The starting design is a nanobody that, as modelled, uses its CDR3 loop to lie along a strand of the target, ribosomal subunit interface protein, and to reach a neighbouring helix.

Target sequence: MNVQIQTVHFDADSKLIDHVNKKIQKLNTFYDRIVSVDVFLKLDNIAHQIKDKIAEIKVRVPRQDLFVKHESKSFEESFDLAFDSLVAQIKKQKEKKFQ

Starting nanobody: QVQLVESGGGSVQAGGSLRLSCVASGDIDSINTMGWFRQAPGKEREGVAALNTGNGNTYYADSVKGRFTVSLDNAKNTVYLQMNSLKPEDTALYYCAATNIQINAKIQKALFQYWGQGTQVTVSA

This is the structural model for those sequences.
Amino acid sequence: MNVQIQTVHFDADSKLIDHVNKKIQKLNTFYDRIVSVDVFLKLDNIAHQIKDKIAEIKVRVPRQDLFVKHESKSFEESFDLAFDSLVAQIKKQKEKKFQ
Amino acid sequence: QVQLVESGGGSVQAGGSLRLSCVASGDIDSINTMGWFRQAPGKEREGVAALNTGNGNTYYADSVKGRFTVSLDNAKNTVYLQMNSLKPEDTALYYCAATNIQINAKIQKALFQYWGQGTQVTVSA
């Protein structure tokens, strides 16, 4: 599983990166055919926006890509919400396979 | 756990060359990027050069482009930094670093998980 973490318009600290990387590594416990995971952490430059910290996660599996996005006032919160949405999508697709 | 051991540091006159080596050992199959950082006295540690081990893409700080070359010997699990046309401002403690994260352009310290102890490079005028 290849992992890429990109930051846009800010420099992430190591605690944020370690948190993101650790949670992404847990994806293999839910789905062992993941080819790659791309995480994008973006600071939005739109004036007067309070929820200016965006987390996007793209997951490539055989035959399809999964994509989630969340924004909030902190990168950790945005990532955690995006990650939870991603896990929910993975679980929902696994249920359809076994039905 | 990954261990990184640097070698090849030393003293050289301006305009000279040095080649740094870094041997990786341990859980090296998880490494997707290897690179070099440096820290001069009183300055922050800065990215110098990095290489993605899978696709071979390389990245350089603007201050070293055209003078430094990063390369990898997969058979020896060794990353090299060829430093040509050295300047006194290149004087620093040079660190080898590695991560499981594939980088895309910017050599950010926060992305790197494993670090060597450093090798000193001194460039005299």
């Amino acid at each position: 599983m290849n992992v890429q973490i990109q930051t846009v318009h800010f420099d992430a600290d190591s605690k944020l990166i370690d948190h993101v990387n650790k949670k992404i590594q847990k994806l293999n416990t839910f789905y062992d055919r993941i080819v790659s995971v791309d995480v994008f952490l973006k600071l939005d430059n739109i004036a007067h926006q309070i929820k200016d910290k965006i987390a996007e996660i793209k997951v490539r599996v055989p035959r399809q890509d999964l994509f989630v996005k969340h924004e909030s006032k902190s990168f950790e919160e945005s990532f955690d919400l995006a990650f939870d949405s991603l896990v929910a999508q993975i679980k929902k697709q696994k249920e359809k396979k076994f039905q | 756990q990954v261990q990184l051991v640097e070698s090849g540091g030393g003293s050289v006159q301006a305009g000279g060359s040095l080649r740094l080596s870094c041997v990786a050992s341990g859980d090296i199959d998880s490494i997707n990027t290897m690179g070099w950082f440096r820290q001069a006295p009183g300055k922050e540690r800065e990215g110098v050069a990095a290489l993605n081990t899978g696709n071979g893409n390389t990245y350089y700080a603007d201050s070293v482009k055209g003078r430094f070359t990063v390369s990898l010997d997969n058979a020896k699990n060794t990353v090299y930094l060829q430093m040509n046309s050295l300047k006194p401002e290149d004087t620093a403690l040079y660190y080898c670093a590695a991560t499981n994260i594939q980088i895309n352009a910017k050599i950010q310290k926060a992305l790197f998980q494993y670090w060597g102890q450093g090798t000193q490079v001194t460039v005299s005028a």

Residues are numbered sequentially along each chain, without an antibody numbering scheme. All structures and binding outcomes here are computed predictions, and none has been measured.

The site comprises the target's strand from Asn2 to Thr7, the loop from Phe10 to Asp13, and a helix bearing Ser14, Ile17, Asn21 and Gln25. The binder's Gln102 pairs backbone to backbone with Val3 of the strand, while its Ile101 rests against the target's Gln4, Ile5 and Asn21. On the helix, Asn21 forms a hydrogen bond with the binder's Asn100, and Ile17 meets the binder's Leu111. Each trial makes an edit to the best design so far and is ranked against it.

## Trial 1: Q108G

The edit Q108G, in CDR3, ranks lower than the starting design. The binder's Gln108 only brushes the target's Thr7 and Asp11, yet with glycine there the complex cannot be modelled with confidence. Such light contacts do not explain the result, although glycine may make the loop too flexible.

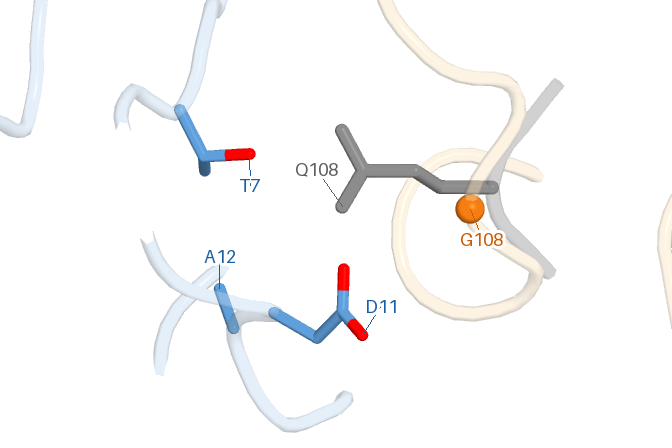
Q108G is shown near the target's Thr7, Asp11 and Ala12, with the old side chain in gray, the new residue in orange and target residues in blue. Throughout, dashed lines are the polar contacts of just the one model drawn; the text counts only contacts that most of the models share.

## Trial 2: Q108R

With Q108R, the design ranks lower. Arginine could in principle pair with the target's Asp11, which glutamine merely grazes, but no reliable binding pose emerges. A nearby opposite charge is no guarantee of a salt bridge, since the side chain must also fit and point the right way.

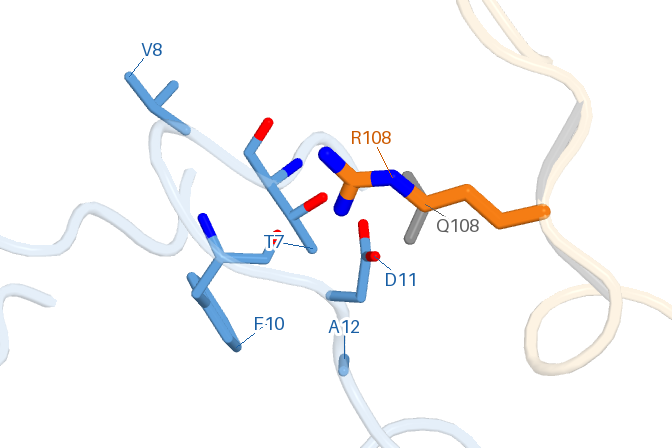
The Q108R variant is laid onto the earlier design's pose, beside the target's Thr7, Phe10 and Asp11.

## Trial 3: Q102M

Replacing the binder's Gln102 with methionine, Q102M, lowers the ranking. The original residue pairs with the target's Val3 through its backbone, which methionine could also do, yet the variant's placement becomes uncertain. This suggests that the glutamine side chain matters too, perhaps because its amide suits the polar Asn2 and Gln4 on the target's strand.

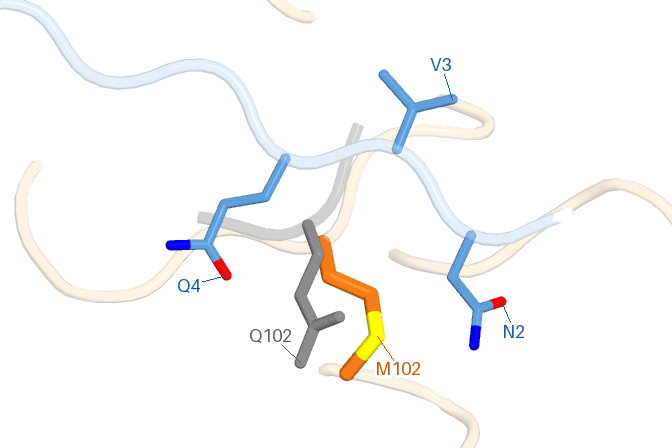
Q102M is shown beside the target's Asn2, Val3 and Gln4.

## Trial 4: L111K

The CDR3 edit L111K ranks lower. Leucine makes a hydrophobic contact with the target's Ile17, whereas the lysine variant finds no dependable pose. Pressing a charged group against a nonpolar surface strips away its water without supplying a partner, which is a likely cost here.

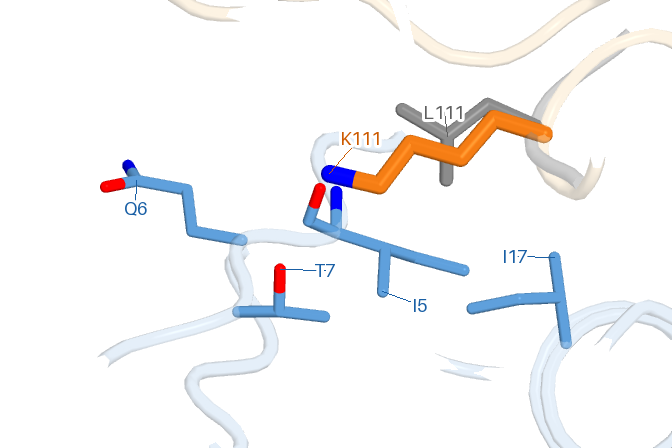
The L111K variant is overlaid on the earlier design's pose, near the target's Ile5, Thr7 and Ile17.

## Trial 5: Q108F

Phenylalanine at binder position 108, Q108F, ranks below the starting design. Glutamine's faint contact with the target's Thr7 and Asp11 again gives way to an uncertain complex. Since a tiny, a charged and an aromatic replacement all rank lower, a neutral polar side chain seems to suit this spot.

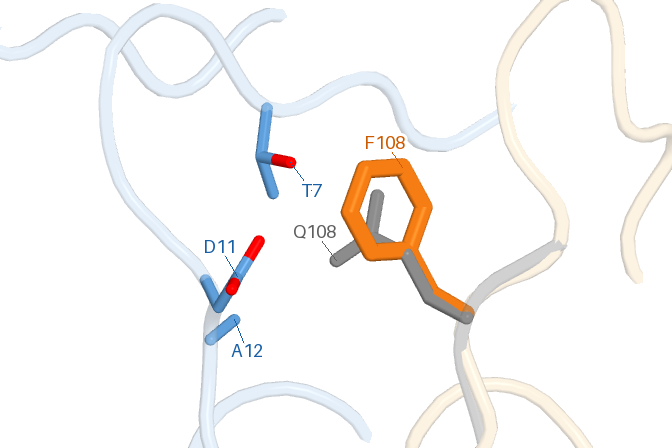
The Q108F variant is placed on the earlier design's pose, next to the target's Thr7, Asp11 and Ala12.

## Trial 6: L111F

L111F ranks higher and becomes the best design so far. Where the binder's leucine meets only the target's Ile17, phenylalanine keeps that contact and also reaches Ile5 and Thr7. The broad, nonpolar ring spans helix and strand, probably covering more hydrophobic surface without bringing in a charge as lysine does.

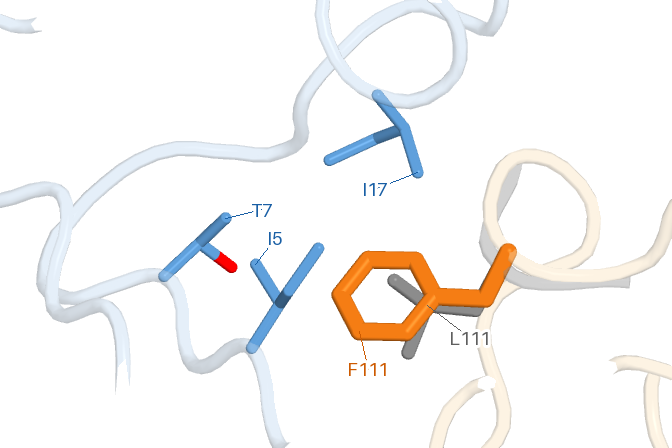
L111F is shown with the target's Ile5, Thr7 and Ile17.

## Trial 7: N104A

Made on the design carrying Phe111, N104A ranks higher and is carried forward. The binder's Asn104 leans on the target's Gln4 and forms a hydrogen bond with Gln6. Alanine gives up that bond but sits against both residues. Meanwhile, the binder's Gln102 gains a hydrogen bond to Gln4 and backbone pairing with Ile5.

The smaller side chain may let CDR3 settle closer to the strand. Giving up a hydrogen bond can pay when neighbouring residues fit better as a result.

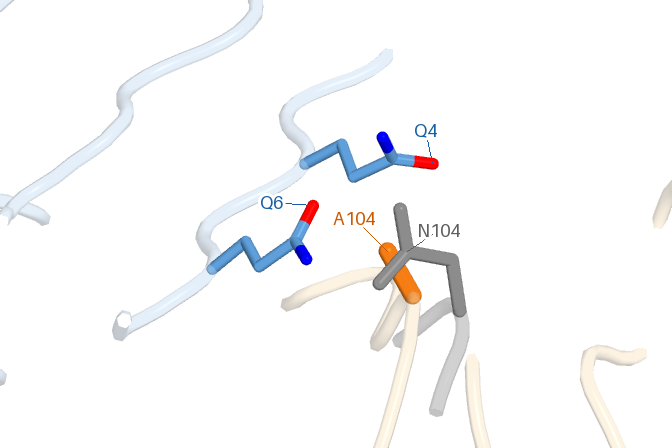
N104A is shown against the target's Gln4 and Gln6.

## Trial 8: Q102L

The edit Q102L ranks lower than the best design so far. By now, the binder's Gln102 forms hydrogen bonds with the target's Asn2 and Gln4 and pairs with the backbone of Val3 and Ile5. Leucine touches Asn2 and Gln4 and keeps the Val3 pairing, but loses the other bonds. Like methionine, it has no amide, which supports the inference that this position needs hydrogen bonding as well as bulk.

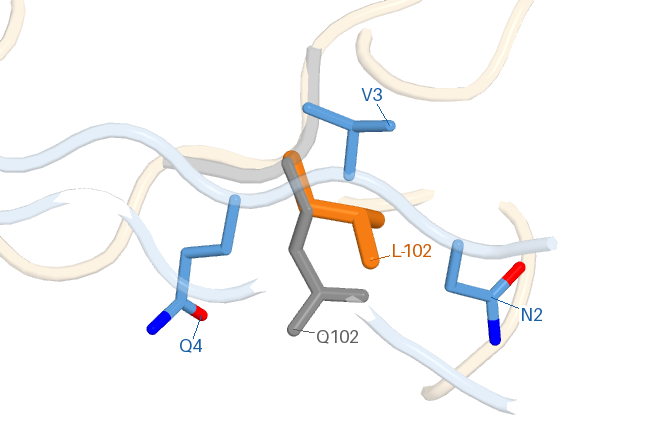
Q102L is shown alongside the target's Asn2, Val3 and Gln4.

## Trial 9: F111G

With F111G, the design ranks far lower. Glycine has nothing to replace the ring lying across the target's Ile5, Thr7 and Ile17, and the binder can no longer be placed reliably. Position 111 appears to be a hydrophobic anchor.

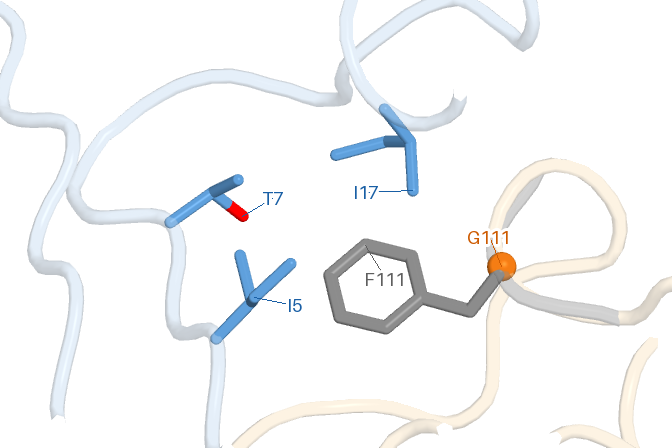
The F111G variant is superimposed on the earlier design's pose, by the target's Ile5, Thr7 and Ile17.

## Trial 10: K106N

K106N, also in CDR3, lowers the ranking. The binder's Lys106 forms a salt bridge with the target's Asp11 and a hydrogen bond to the backbone of Phe10. Asparagine, shorter and uncharged, only skims Asp11. The binder's Gln108 comes to rest against Asp11, but this apparently cannot make up for lysine's reach and charge.

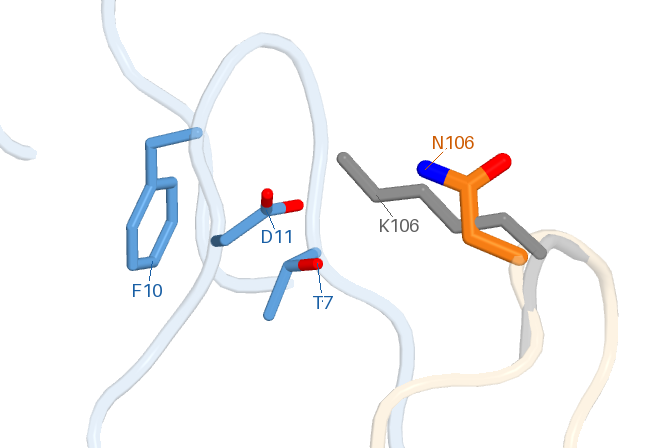
K106N is shown near the target's Thr7, Phe10 and Asp11.

## Trial 11: A105D

The edit A105D ranks higher, so it joins L111F and N104A in the best design so far. The binder's Ala105 makes only glancing contact with the target's Gln6, whereas aspartate forms a hydrogen bond with it. Next door, the binder's Lys106 now lies against the target's Thr7 and bonds to it as well. A carboxylate is a good acceptor for a glutamine amide, and this link may steady the loop for its neighbour.

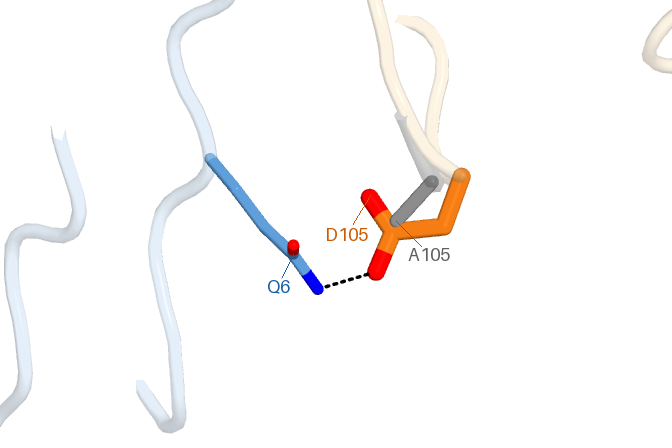
A105D is shown with the target's Gln6.

## Trial 12: D29S

D29S, in CDR1, leaves the ranking about the same and is not kept. Neither aspartate nor serine at binder position 29 makes lasting contact with the target, which probably explains why removing the charge matters so little.

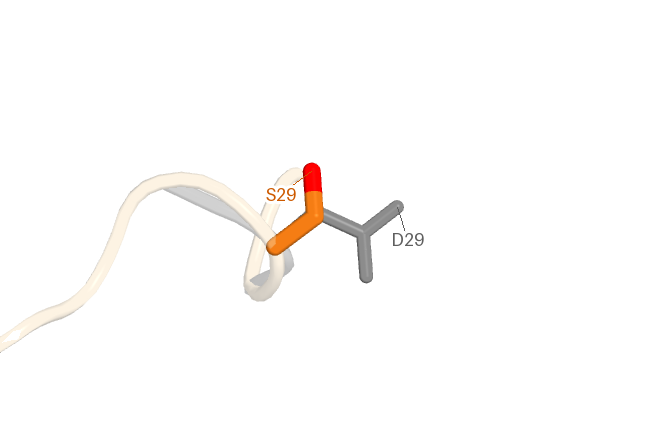
D29S is shown with no target residue close enough to be drawn.

## Trial 13: I103N

With the CDR3 edit I103N, the ranking falls far lower. The binder's Ile103 has only marginal contact with the target's Gln4 and Ile5, yet the asparagine variant yields no trustworthy pose. These contacts do not account for so large a drop. Isoleucine favors an extended backbone and may support the loop's own structure, a role that asparagine would fill poorly.

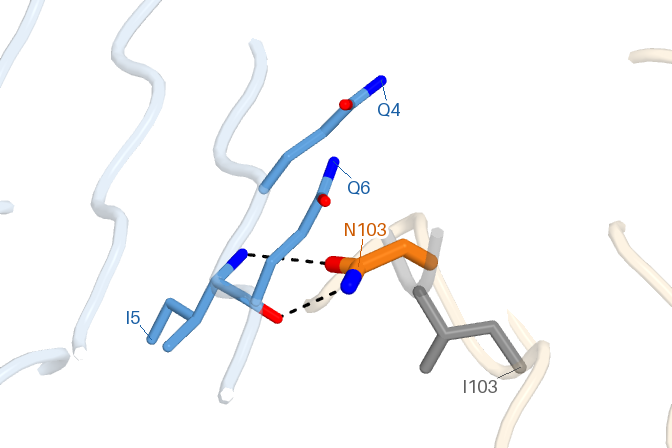
I103N is shown beside the target's Gln4, Ile5 and Gln6.

## Trial 14: N52I

The CDR2 edit N52I ranks about level with the best design so far, which stays as it is. Binder position 52 has no persistent contact with the target before or after the edit. The binder's Lys106 no longer rests against the target's Thr7, but this has no clear effect on the ranking.

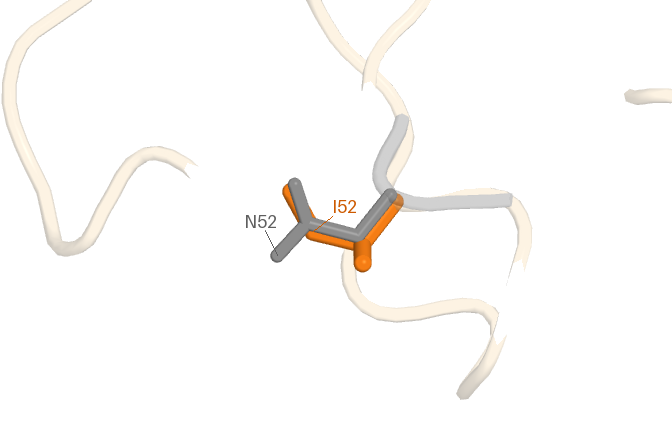
N52I is shown with no target residue near enough to appear.

## Trial 15: I101V

I101V ranks far lower. The binder's Ile101 sits against the target's Ile5 and Asn21, and valine keeps those contacts and adds Gln4. Farther along the loop, however, the binder's Asp105 loses its hydrogen bond to Gln6.

The contacts alone hardly explain the size of the drop. Valine is one carbon smaller and may fill the space between strand and helix less well, shifting the loop. Touching more residues need not mean a better fit.

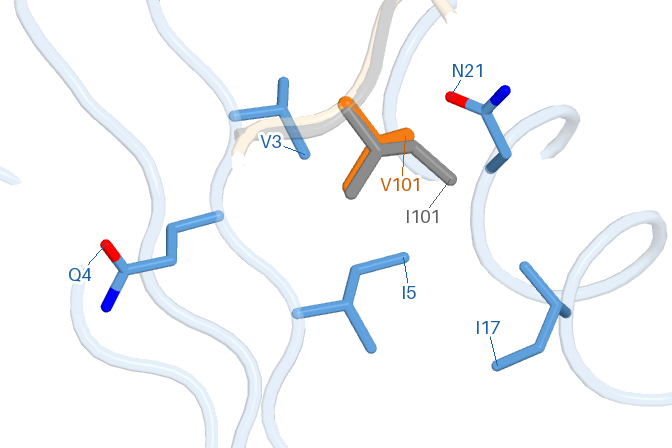
I101V is shown among the target's Gln4, Ile5, Ile17 and Asn21.

## Trial 16: D105S

Serine at binder position 105, D105S, ranks lower than aspartate. The hydrogen bond to the target's Gln6 disappears with no stable contact in its place, and the binder's Lys106 loses its hold on Thr7. This mirrors the gain from A105D. Serine, like alanine, is probably too short to engage Gln6, and it also lacks aspartate's charge.

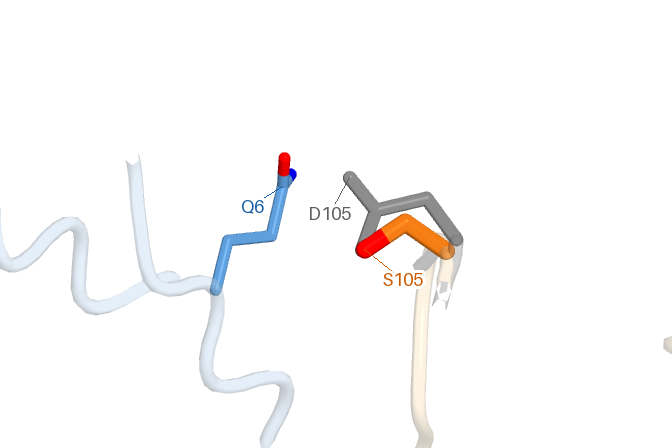
D105S is shown near the target's Gln6.

## Trial 17: F111H

With F111H, the design ranks far lower. Histidine still meets the target's Ile5 and Ile17 and adds a hydrogen bond to the Ile5 backbone, but no longer reaches Thr7. The binder's Gln102 loses its bond to Asn2 and its backbone pairing with Ile5, and its Ala104 comes away from Gln4.

The smaller, more polar ring may disturb the strand pairing by competing for the Ile5 backbone. Taken with leucine, lysine and glycine, this suggests that position 111 needs nonpolar bulk, and that a ring alone is not enough.

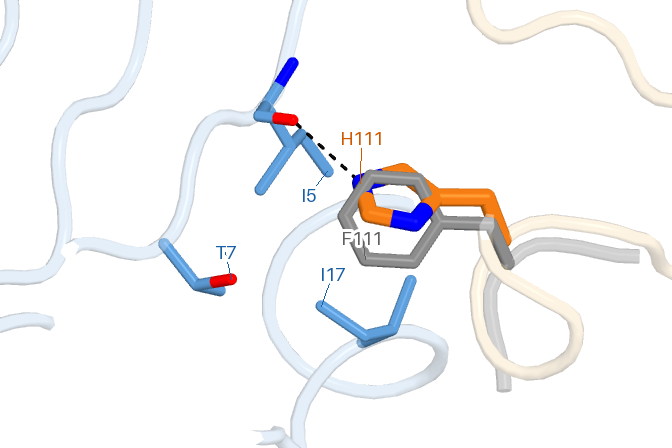
F111H is shown with the target's Ile5, Thr7 and Ile17.

## Trial 18: K106I

K106I ranks far below the best design so far. The binder's Lys106 lies along the target's Thr7, forms hydrogen bonds with it and with the Phe10 backbone, and pairs with the charge of Asp11. Isoleucine sustains none of this. The binder's Gln102 also loses its bonds to Asn2, Gln4 and the Ile5 backbone. As with asparagine, the missing reach and charge are the likely cause, and here the disruption spreads along the strand.

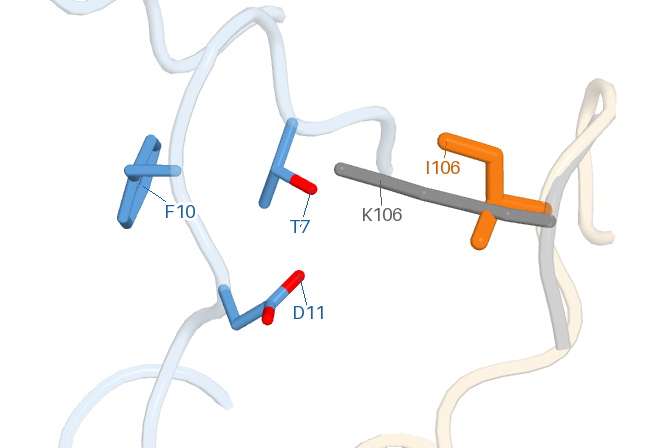
K106I is shown near the target's Thr7, Phe10 and Asp11.

## The resulting design

The best design overall carries N104A+A105D+L111F. It ranks far higher than the starting design, and its interface is predicted with confidence.

Final nanobody: QVQLVESGGGSVQAGGSLRLSCVASGDIDSINTMGWFRQAPGKEREGVAALNTGNGNTYYADSVKGRFTVSLDNAKNTVYLQMNSLKPEDTALYYCAATNIQIADKIQKAFFQYWGQGTQVTVSA

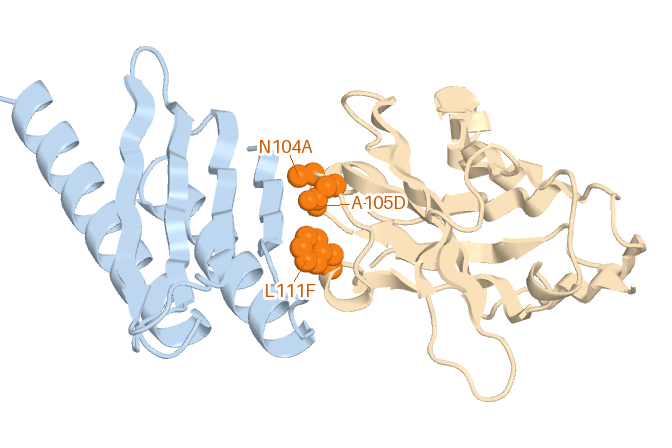
The whole final complex is shown with the target in pale blue, the binder in pale orange and the side chains that differ from the start as orange spheres.

## What this target wants from a binder

The predictions favor a CDR3 that pairs with the target's strand and has nonpolar anchors between strand and helix. The binder's Phe111 covers the target's Ile5, Thr7 and Ile17, while its Ile101 fits against Ile5 and Asn21. The binder's Asn100 adds a hydrogen bond to Asn21, and its Ala110 rests against Asp13 and Ser14, though neither position is varied in these trials.

Along the strand, the models prefer glutamine at binder position 102, bonding to the target's Asn2 and Gln4 and pairing with the backbone of Val3 and Ile5. They favor isoleucine at 103, a small alanine at 104, and aspartate at 105 to engage Gln6. At the target's loop, they favor the long, positive Lys106 for Thr7, the Phe10 backbone and Asp11. They also keep the binder's Gln108, which in the final model forms hydrogen bonds with Thr7 and the Ala12 backbone.

The predictions disfavor shrinking the anchors at 101 and 111, putting a polar or charged side chain at 111, and using a nonpolar one at 102. They also disfavor shortening 105 or removing lysine's reach and charge at 106. Binder positions 103 and 108 call for caution even where their contacts look slight, while the edits tried away from the interface, in CDR1 and CDR2, bring no clear predicted gain.